The target is a (2Fe-2S) ferredoxin domain-containing protein from Spirochaetia, possibly just one domain of it, and the binder is a 91-residue minibinder. Every structure and every effect on binding described here comes from computation, not from an experiment.

Target sequence: MDDKLIVELCLGSSCFARGNAQTLGALESFITEGGYTDQVELVGHLCLGSCAKGPNIRIGEVTYHGLDTQSVLDLVRQALVDQEGS

Starting design: PPPPRRMIIERIRRGDELTIIIEFDDGVVEIVRLDLKRPGDRRTVNHDGYEYIFIVVSKNLLEVIFIYPDGSTEAIILPIQERGRTTIVYN

Computed backbone of the complex, before any changes:
Amino acid sequence: MDDKLIVELCLGSSCFARGNAQTLGALESFITEGGYTDQVELVGHLCLGSCAKGPNIRIGEVTYHGLDTQSVLDLVRQALVDQEGS
Amino acid sequence: PPPPRRMIIERIRRGDELTIIIEFDDGVVEIVRLDLKRPGDRRTVNHDGYEYIFIVVSKNLLEVIFIYPDGSTEAIILPIQERGRTTIVYN
């Protein structure tokens, strides 16, 4: 019943190179253009104490490191497919 | 340590005007507007002992500075698109 997919990103300035901002922007566009606003929640964290591990993203229950934007989108797309097929 | 706080930041662009809608976890909503033609344009919101500064970096990037009650600071960069909505978790 709480079917929303949670996607969490570290957005602190020390996760720099602007890759996280690009990935967040792409996710926001994907959600809006795909009509997933009621199905996905994007959560940004200030990366206090954890930025040394590089850019982190959590999709559902799984944490990933160092993914590029397209890989993130592919994972979110697949997670939404899995959620709908259930 | 105190529990983390949440806010929702929604950014809506209409031409060169950026509207930022901030919803705090106690239900208070603030609305600020920024001019995307002016890099460095900024607005400040104060809430519950925190200070939040929203600064135009470019037409595509917004900086948000969090000033905590103890005076420490953190910053994030958010994209500026036609519409973007993200929950931010911070201390």

The binder meets the target mainly through its seventh and eighth strands. Strand 8 pairs with a target strand, with binder T87 and V89 making backbone hydrogen bonds to target L42, G44 and L46. On strand 7, I76 lies against target L11 and L46, while I77 and P79 rest on the helix carrying A21, L24 and G25. From strand 1, R6 and R11 form salt bridges with target E41 and E28, respectively. Every swap below is in the binder.

Is the P79W+G84S mutant predicted to improve on the starting design?

Result: No, it is a step backward. Binder P79 sat against target L24 and G25, and G84 only grazed E28. The mutant cannot be placed on the target reliably. Tryptophan may be too bulky so close to the helix, or serine may restrict a backbone that suited glycine, but the two effects cannot be separated.

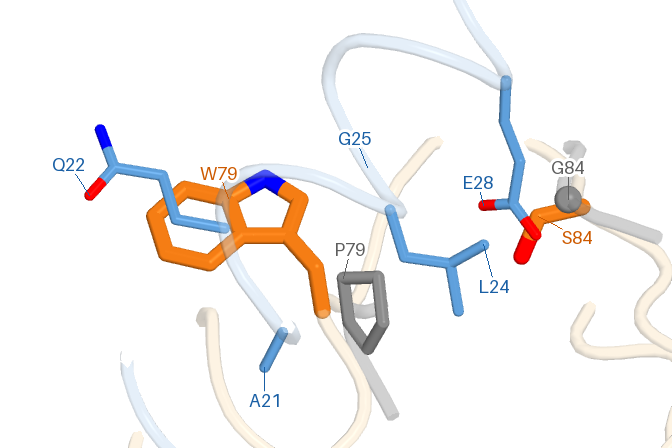
P79W+G84S near target A21, Q22, L24, G25 and E28, with old side chains in gray, new ones in orange and target residues in blue. The close-ups each come from a single predicted structure, whose polar contacts are dashed; only those that persist from model to model count as bonds in the text.

Is predicted binding lost with R11G?

Result: Yes, it declines sharply. Glycine removes the salt bridge from binder strand 1 to target E28, and no dependable pose remains. The charge pair probably helps anchor the binder, though glycine could also loosen the strand itself.

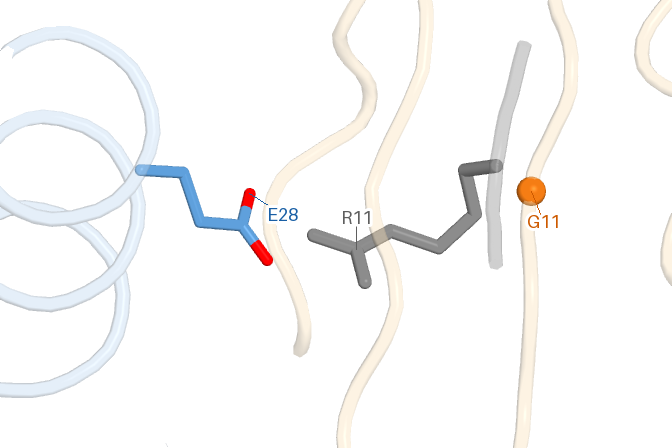
R11G beside target E28.

Does D16N+D25E reduce the binder's computed affinity for the target?

Result: No, it raises it. Both positions lie in binder loops, without lasting target contact before or after. Elsewhere, I77 gains a backbone hydrogen bond with target L11, P79 reaches A21, and T87 loses its hydrogen bond to E41. The benefit appears indirect and cannot be assigned to either swap. Both are carried forward in the best design so far.

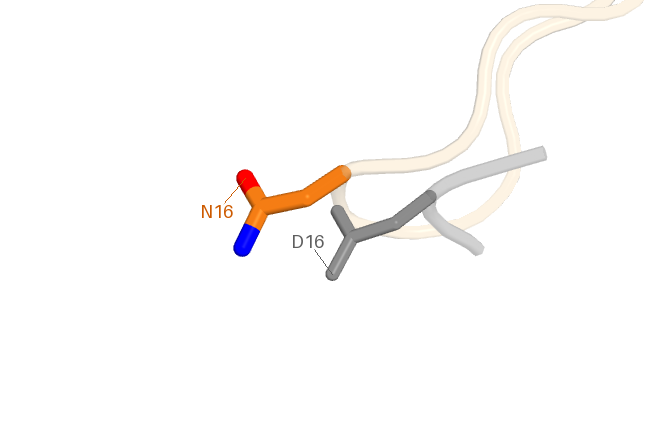
D16N, with no target residue close enough to draw.

Does R6M bring about stronger modelled binding than that of the best design so far?

Result: No, binding weakens. Binder R6 paired with target E41, whereas uncharged methionine finds no steady partner. T87 recovers its bond to E41, but the new I77 and P79 contacts disappear. A positive charge seems useful near this acidic residue.

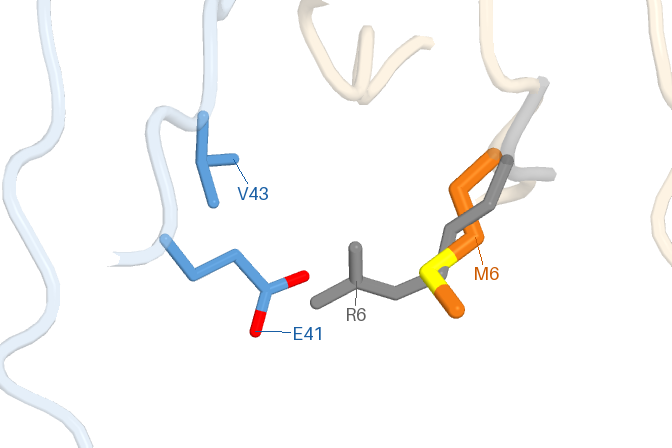
R6M near target E41 and V43.

Would the I76R+I88T mutant be expected to bind more weakly or more strongly?

Result: Much more weakly, most likely. Binder I76 covered target L11 and L46, and I88 brushed L11, G44 and L46. The mutant has no trustworthy pose. Both swaps bring polar groups to a greasy patch, where shedding water is costly, so either could be responsible.

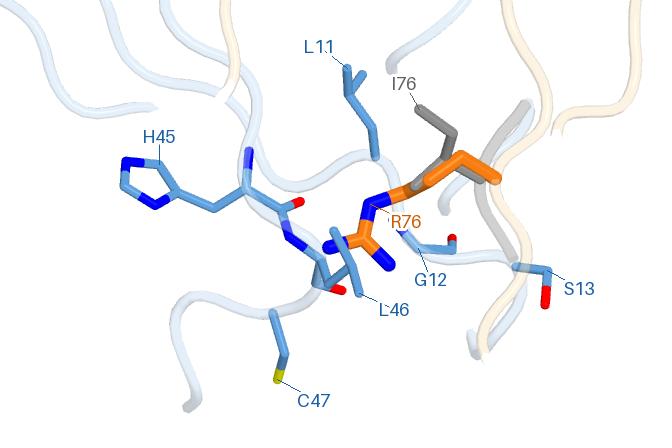
I76R laid onto the earlier design's pose, with target L11, G12, S13, H45, L46 and C47.

Does L78M+R85Y represent a predicted improvement in binding?

Result: No, a regression. Binder L78 lightly touched target L11 and L24, and methionine keeps only the touch on L24. Position 85 still bonds to target E28 through its backbone. Losing a positive charge near E28 or altering the fit at 78 might matter, but these small contact changes do not settle it.

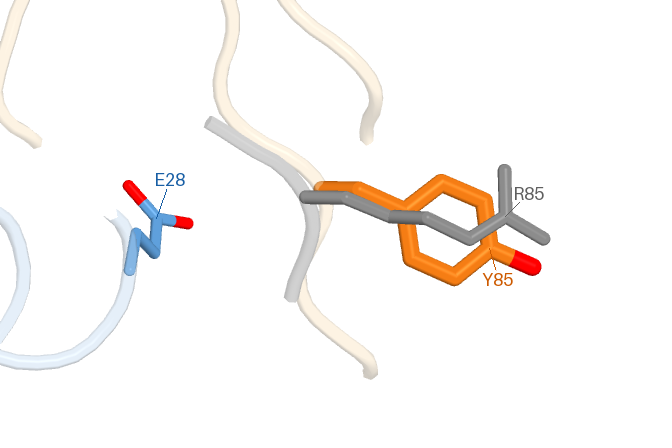
R85Y beside target E28.

Is the A75E+R85E mutant predicted to do better than the best design so far?

Result: No, it is a step backward. Binder A75 shared a backbone hydrogen bond with target S13, while glutamate merely skims L11, G12 and S13. Position 85 again keeps its backbone bond to E28. The lost bond or added negative charge facing an acidic target could explain the decline, though neither swap is tested alone.

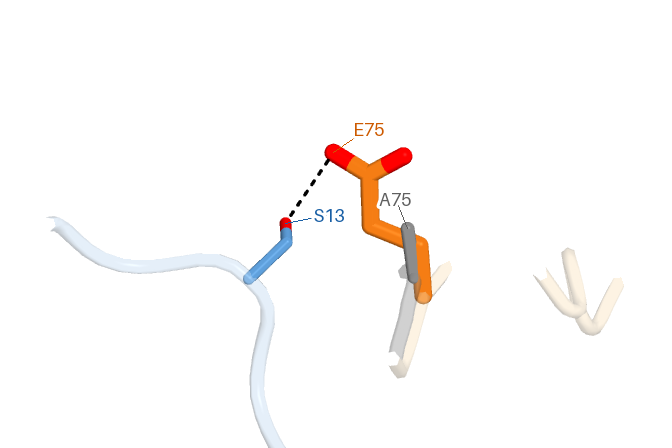
A75E beside target S13.

Is binding lost in the model with P79Q+Q81L?

Result: Yes, it declines. Binder P79 nestled against target A21, L24 and G25, but glutamine reaches only G25. In the following loop, leucine touches G25 and E28 but cannot make Q81's hydrogen bonds to them. The backbone bonds from A75 to target S13 and I77 to target L11 also go, although T87 regains E41. Together, the swaps seem to unseat strand 7.

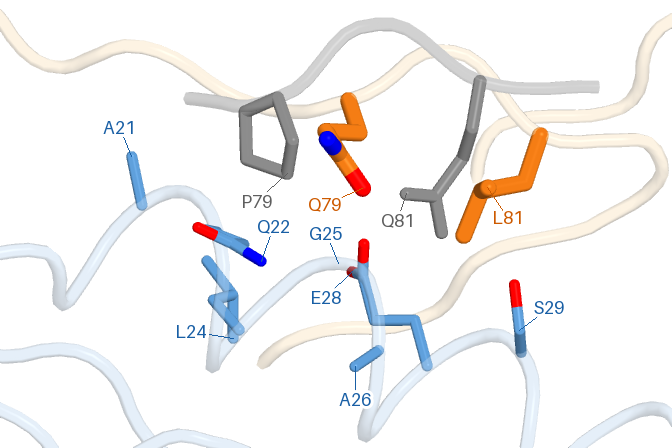
P79Q+Q81L with target A21, Q22, L24, G25, A26, E28 and S29.

Does I77P reduce the predicted affinity?

Result: No, it raises it. Proline, which has no backbone NH, gives up binder I77's backbone bond with target L11 and settles against A21. A75 loses its bond with target S13, Q81 trades its bonds to G25 and E28 for one to S29, and T87 regains E41. A compact, rigid ring may fit this helix well enough to outweigh the lost hydrogen bonds. I77P joins the best design so far.

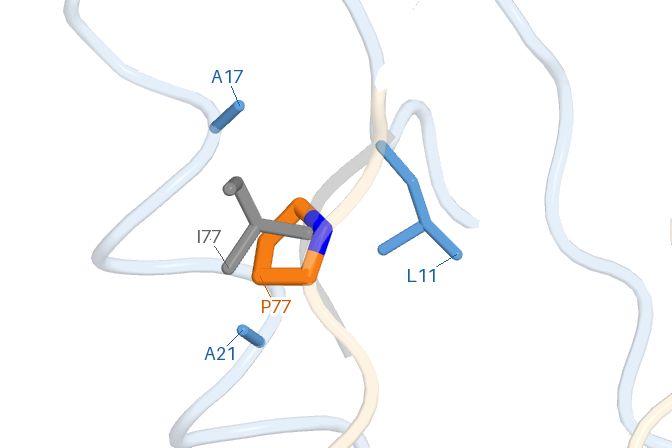
I77P with target L11, A17 and A21.

Does I88T on its own bring about stronger computed binding?

Result: No, binding weakens greatly, and the pose becomes uncertain. Binder I88 made only light contact with target L11, G44 and L46, yet a smaller, polar side chain is poorly tolerated. Isoleucine may fill nonpolar space or steady strand 8. This swap could also account for the earlier decline with I76R+I88T, leaving the effect of I76R unknown.

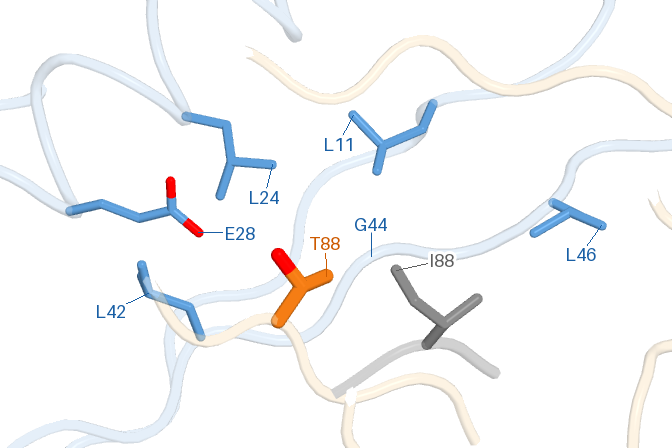
I88T laid onto the earlier design's pose, with target L11, L24, E28, L42, G44 and L46.

Would the T87W mutant bind more weakly or more strongly in the prediction?

Result: Far more weakly. Like threonine, tryptophan at this strand 8 position hydrogen-bonds to target E41, touches V43 and pairs with the backbone of L42 and G44. It even adds packing against E41. Only binder Q81's bond to S29 is lost, so the contacts do not explain a drop this large.

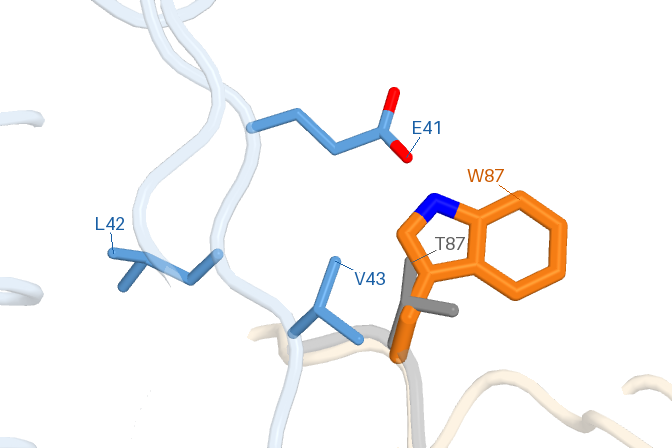
T87W with target E41, L42 and V43.

Does R11N+P77F represent an improvement in modelled binding?

Result: No, a large regression, with no reliable placement on the target. Asparagine cannot form binder R11's salt bridge with target E28, and phenylalanine puts a large ring where P77 met A21. The earlier R11G result suggests that losing arginine could be enough, so P77F cannot be judged separately.

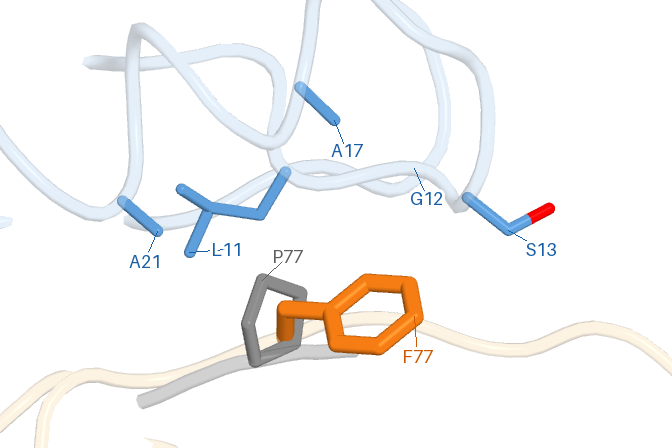
P77F with target L11, G12, S13, A17 and A21.

Is the K59E mutant predicted to improve on the best design so far?

Result: No, the two are roughly equal. This binder loop position has no steady target contact with either charge, which probably explains its tolerance. V89 slips off target V43 at no evident cost. The swap is not kept.

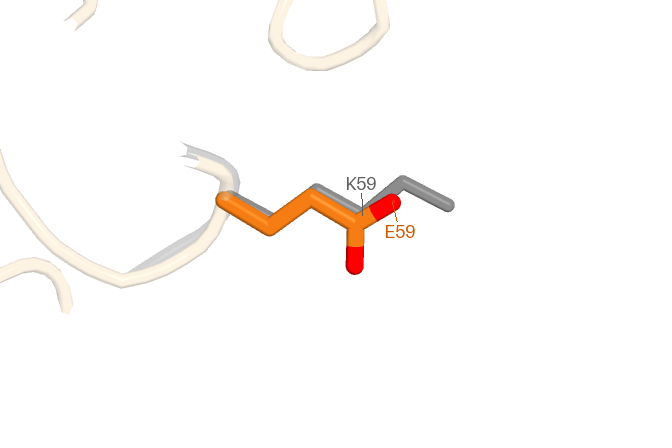
K59E, with no target residue close enough to draw.

Is predicted binding lost with E74V?

Result: No, it is about the same. On strand 7, binder E74 lay against target L46 and L48, and the shorter valine reaches only L46. Neither the charge nor the extra reach seems essential here. E74 stays.

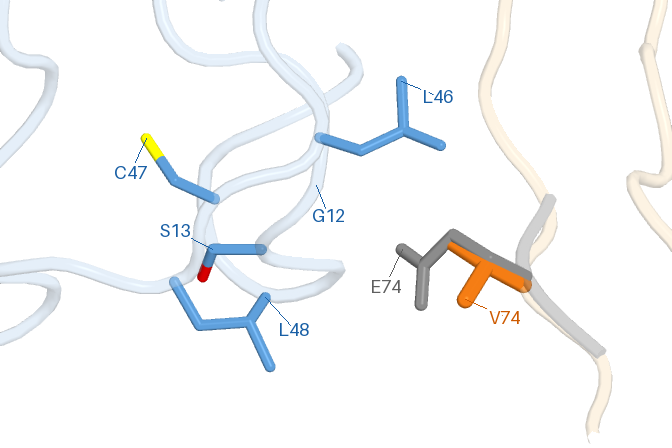
E74V with target G12, S13, L46, C47 and L48.

Does T86V reduce the computed affinity?

Result: No, it raises it. Binder T86 sat among target L24, L42 and V43 and hydrogen-bonded to E28. Valine has nearly the same shape, with a methyl in place of the hydroxyl, so it keeps the packing and drops the bond. I88 now presses against target G44, while V89 leaves V43. This oily site appears to reward a nonpolar group more than a hydrogen bond. T86V is carried forward.

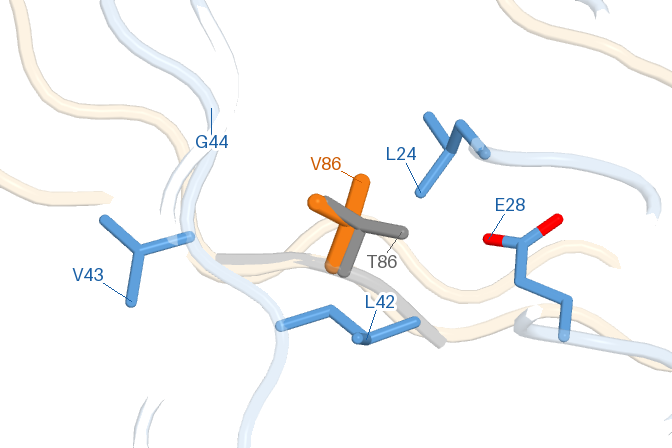
T86V with target L24, E28, L42, V43 and G44.

Does R83L+I88A bring about stronger predicted binding?

Result: No, binding weakens greatly, and the model finds no convincing pose. Binder R83 bonded through its backbone to target T32, and I88 rested on G44. Alanine removes most of isoleucine's bulk, so the decline is consistent with that of I88T, although R83L may contribute.

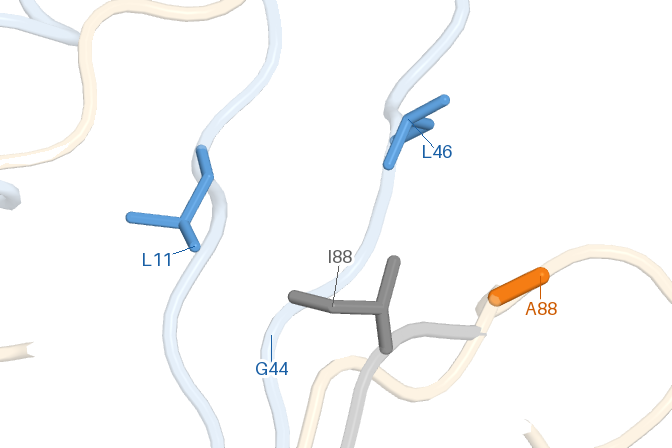
I88A laid onto the earlier design's pose, with target L11, G44 and L46.

The best design overall carries D16N+D25E+I77P+T86V. It is predicted to bind far better than the starting design, and its interface is modelled with confidence.

Final design: PPPPRRMIIERIRRGNELTIIIEFEDGVVEIVRLDLKRPGDRRTVNHDGYEYIFIVVSKNLLEVIFIYPDGSTEAIPLPIQERGRVTIVYN

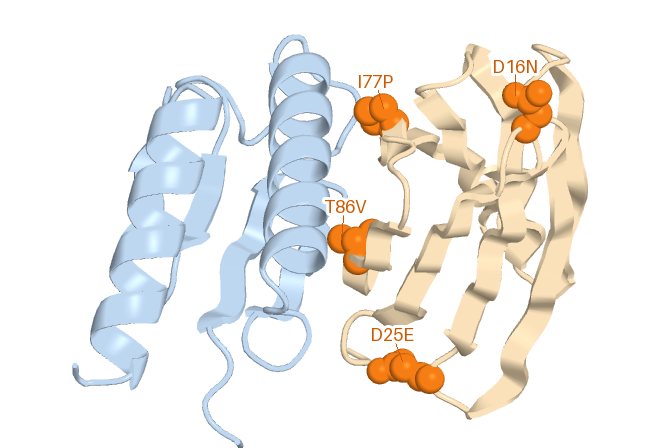
The whole final complex, with the target in pale blue, the binder in pale orange and the side chains that differ from the start as orange spheres.

For this target, the predictions favor a binder strand that pairs with target L42, G44 and L46, here through T87 and V89, flanked by well-fitted nonpolar side chains. Valine suits binder position 86, against target L24, L42 and V43, and isoleucine suits 88. Binder F66, I76 and Y90 cover target L46, though none was tested alone. Along the target helix, the predictions favor compact prolines at binder positions 77 and 79, with Q81 bonding to target S29. They also favor arginine at 11, opposite target E28, and more tentatively at 6, whose salt bridge with E41 is not among the final contacts.

The swaps to avoid are those that strip the charge from R11, put a smaller or polar residue at 88, or place tryptophan at 87. Replacements at 79 and 85 also fared poorly, but only in combination with other swaps, while positions 59 and 74 look more forgiving. Extra hydrogen bonds are no guarantee of better predicted binding, since both I77P and T86V gave one up and came out ahead.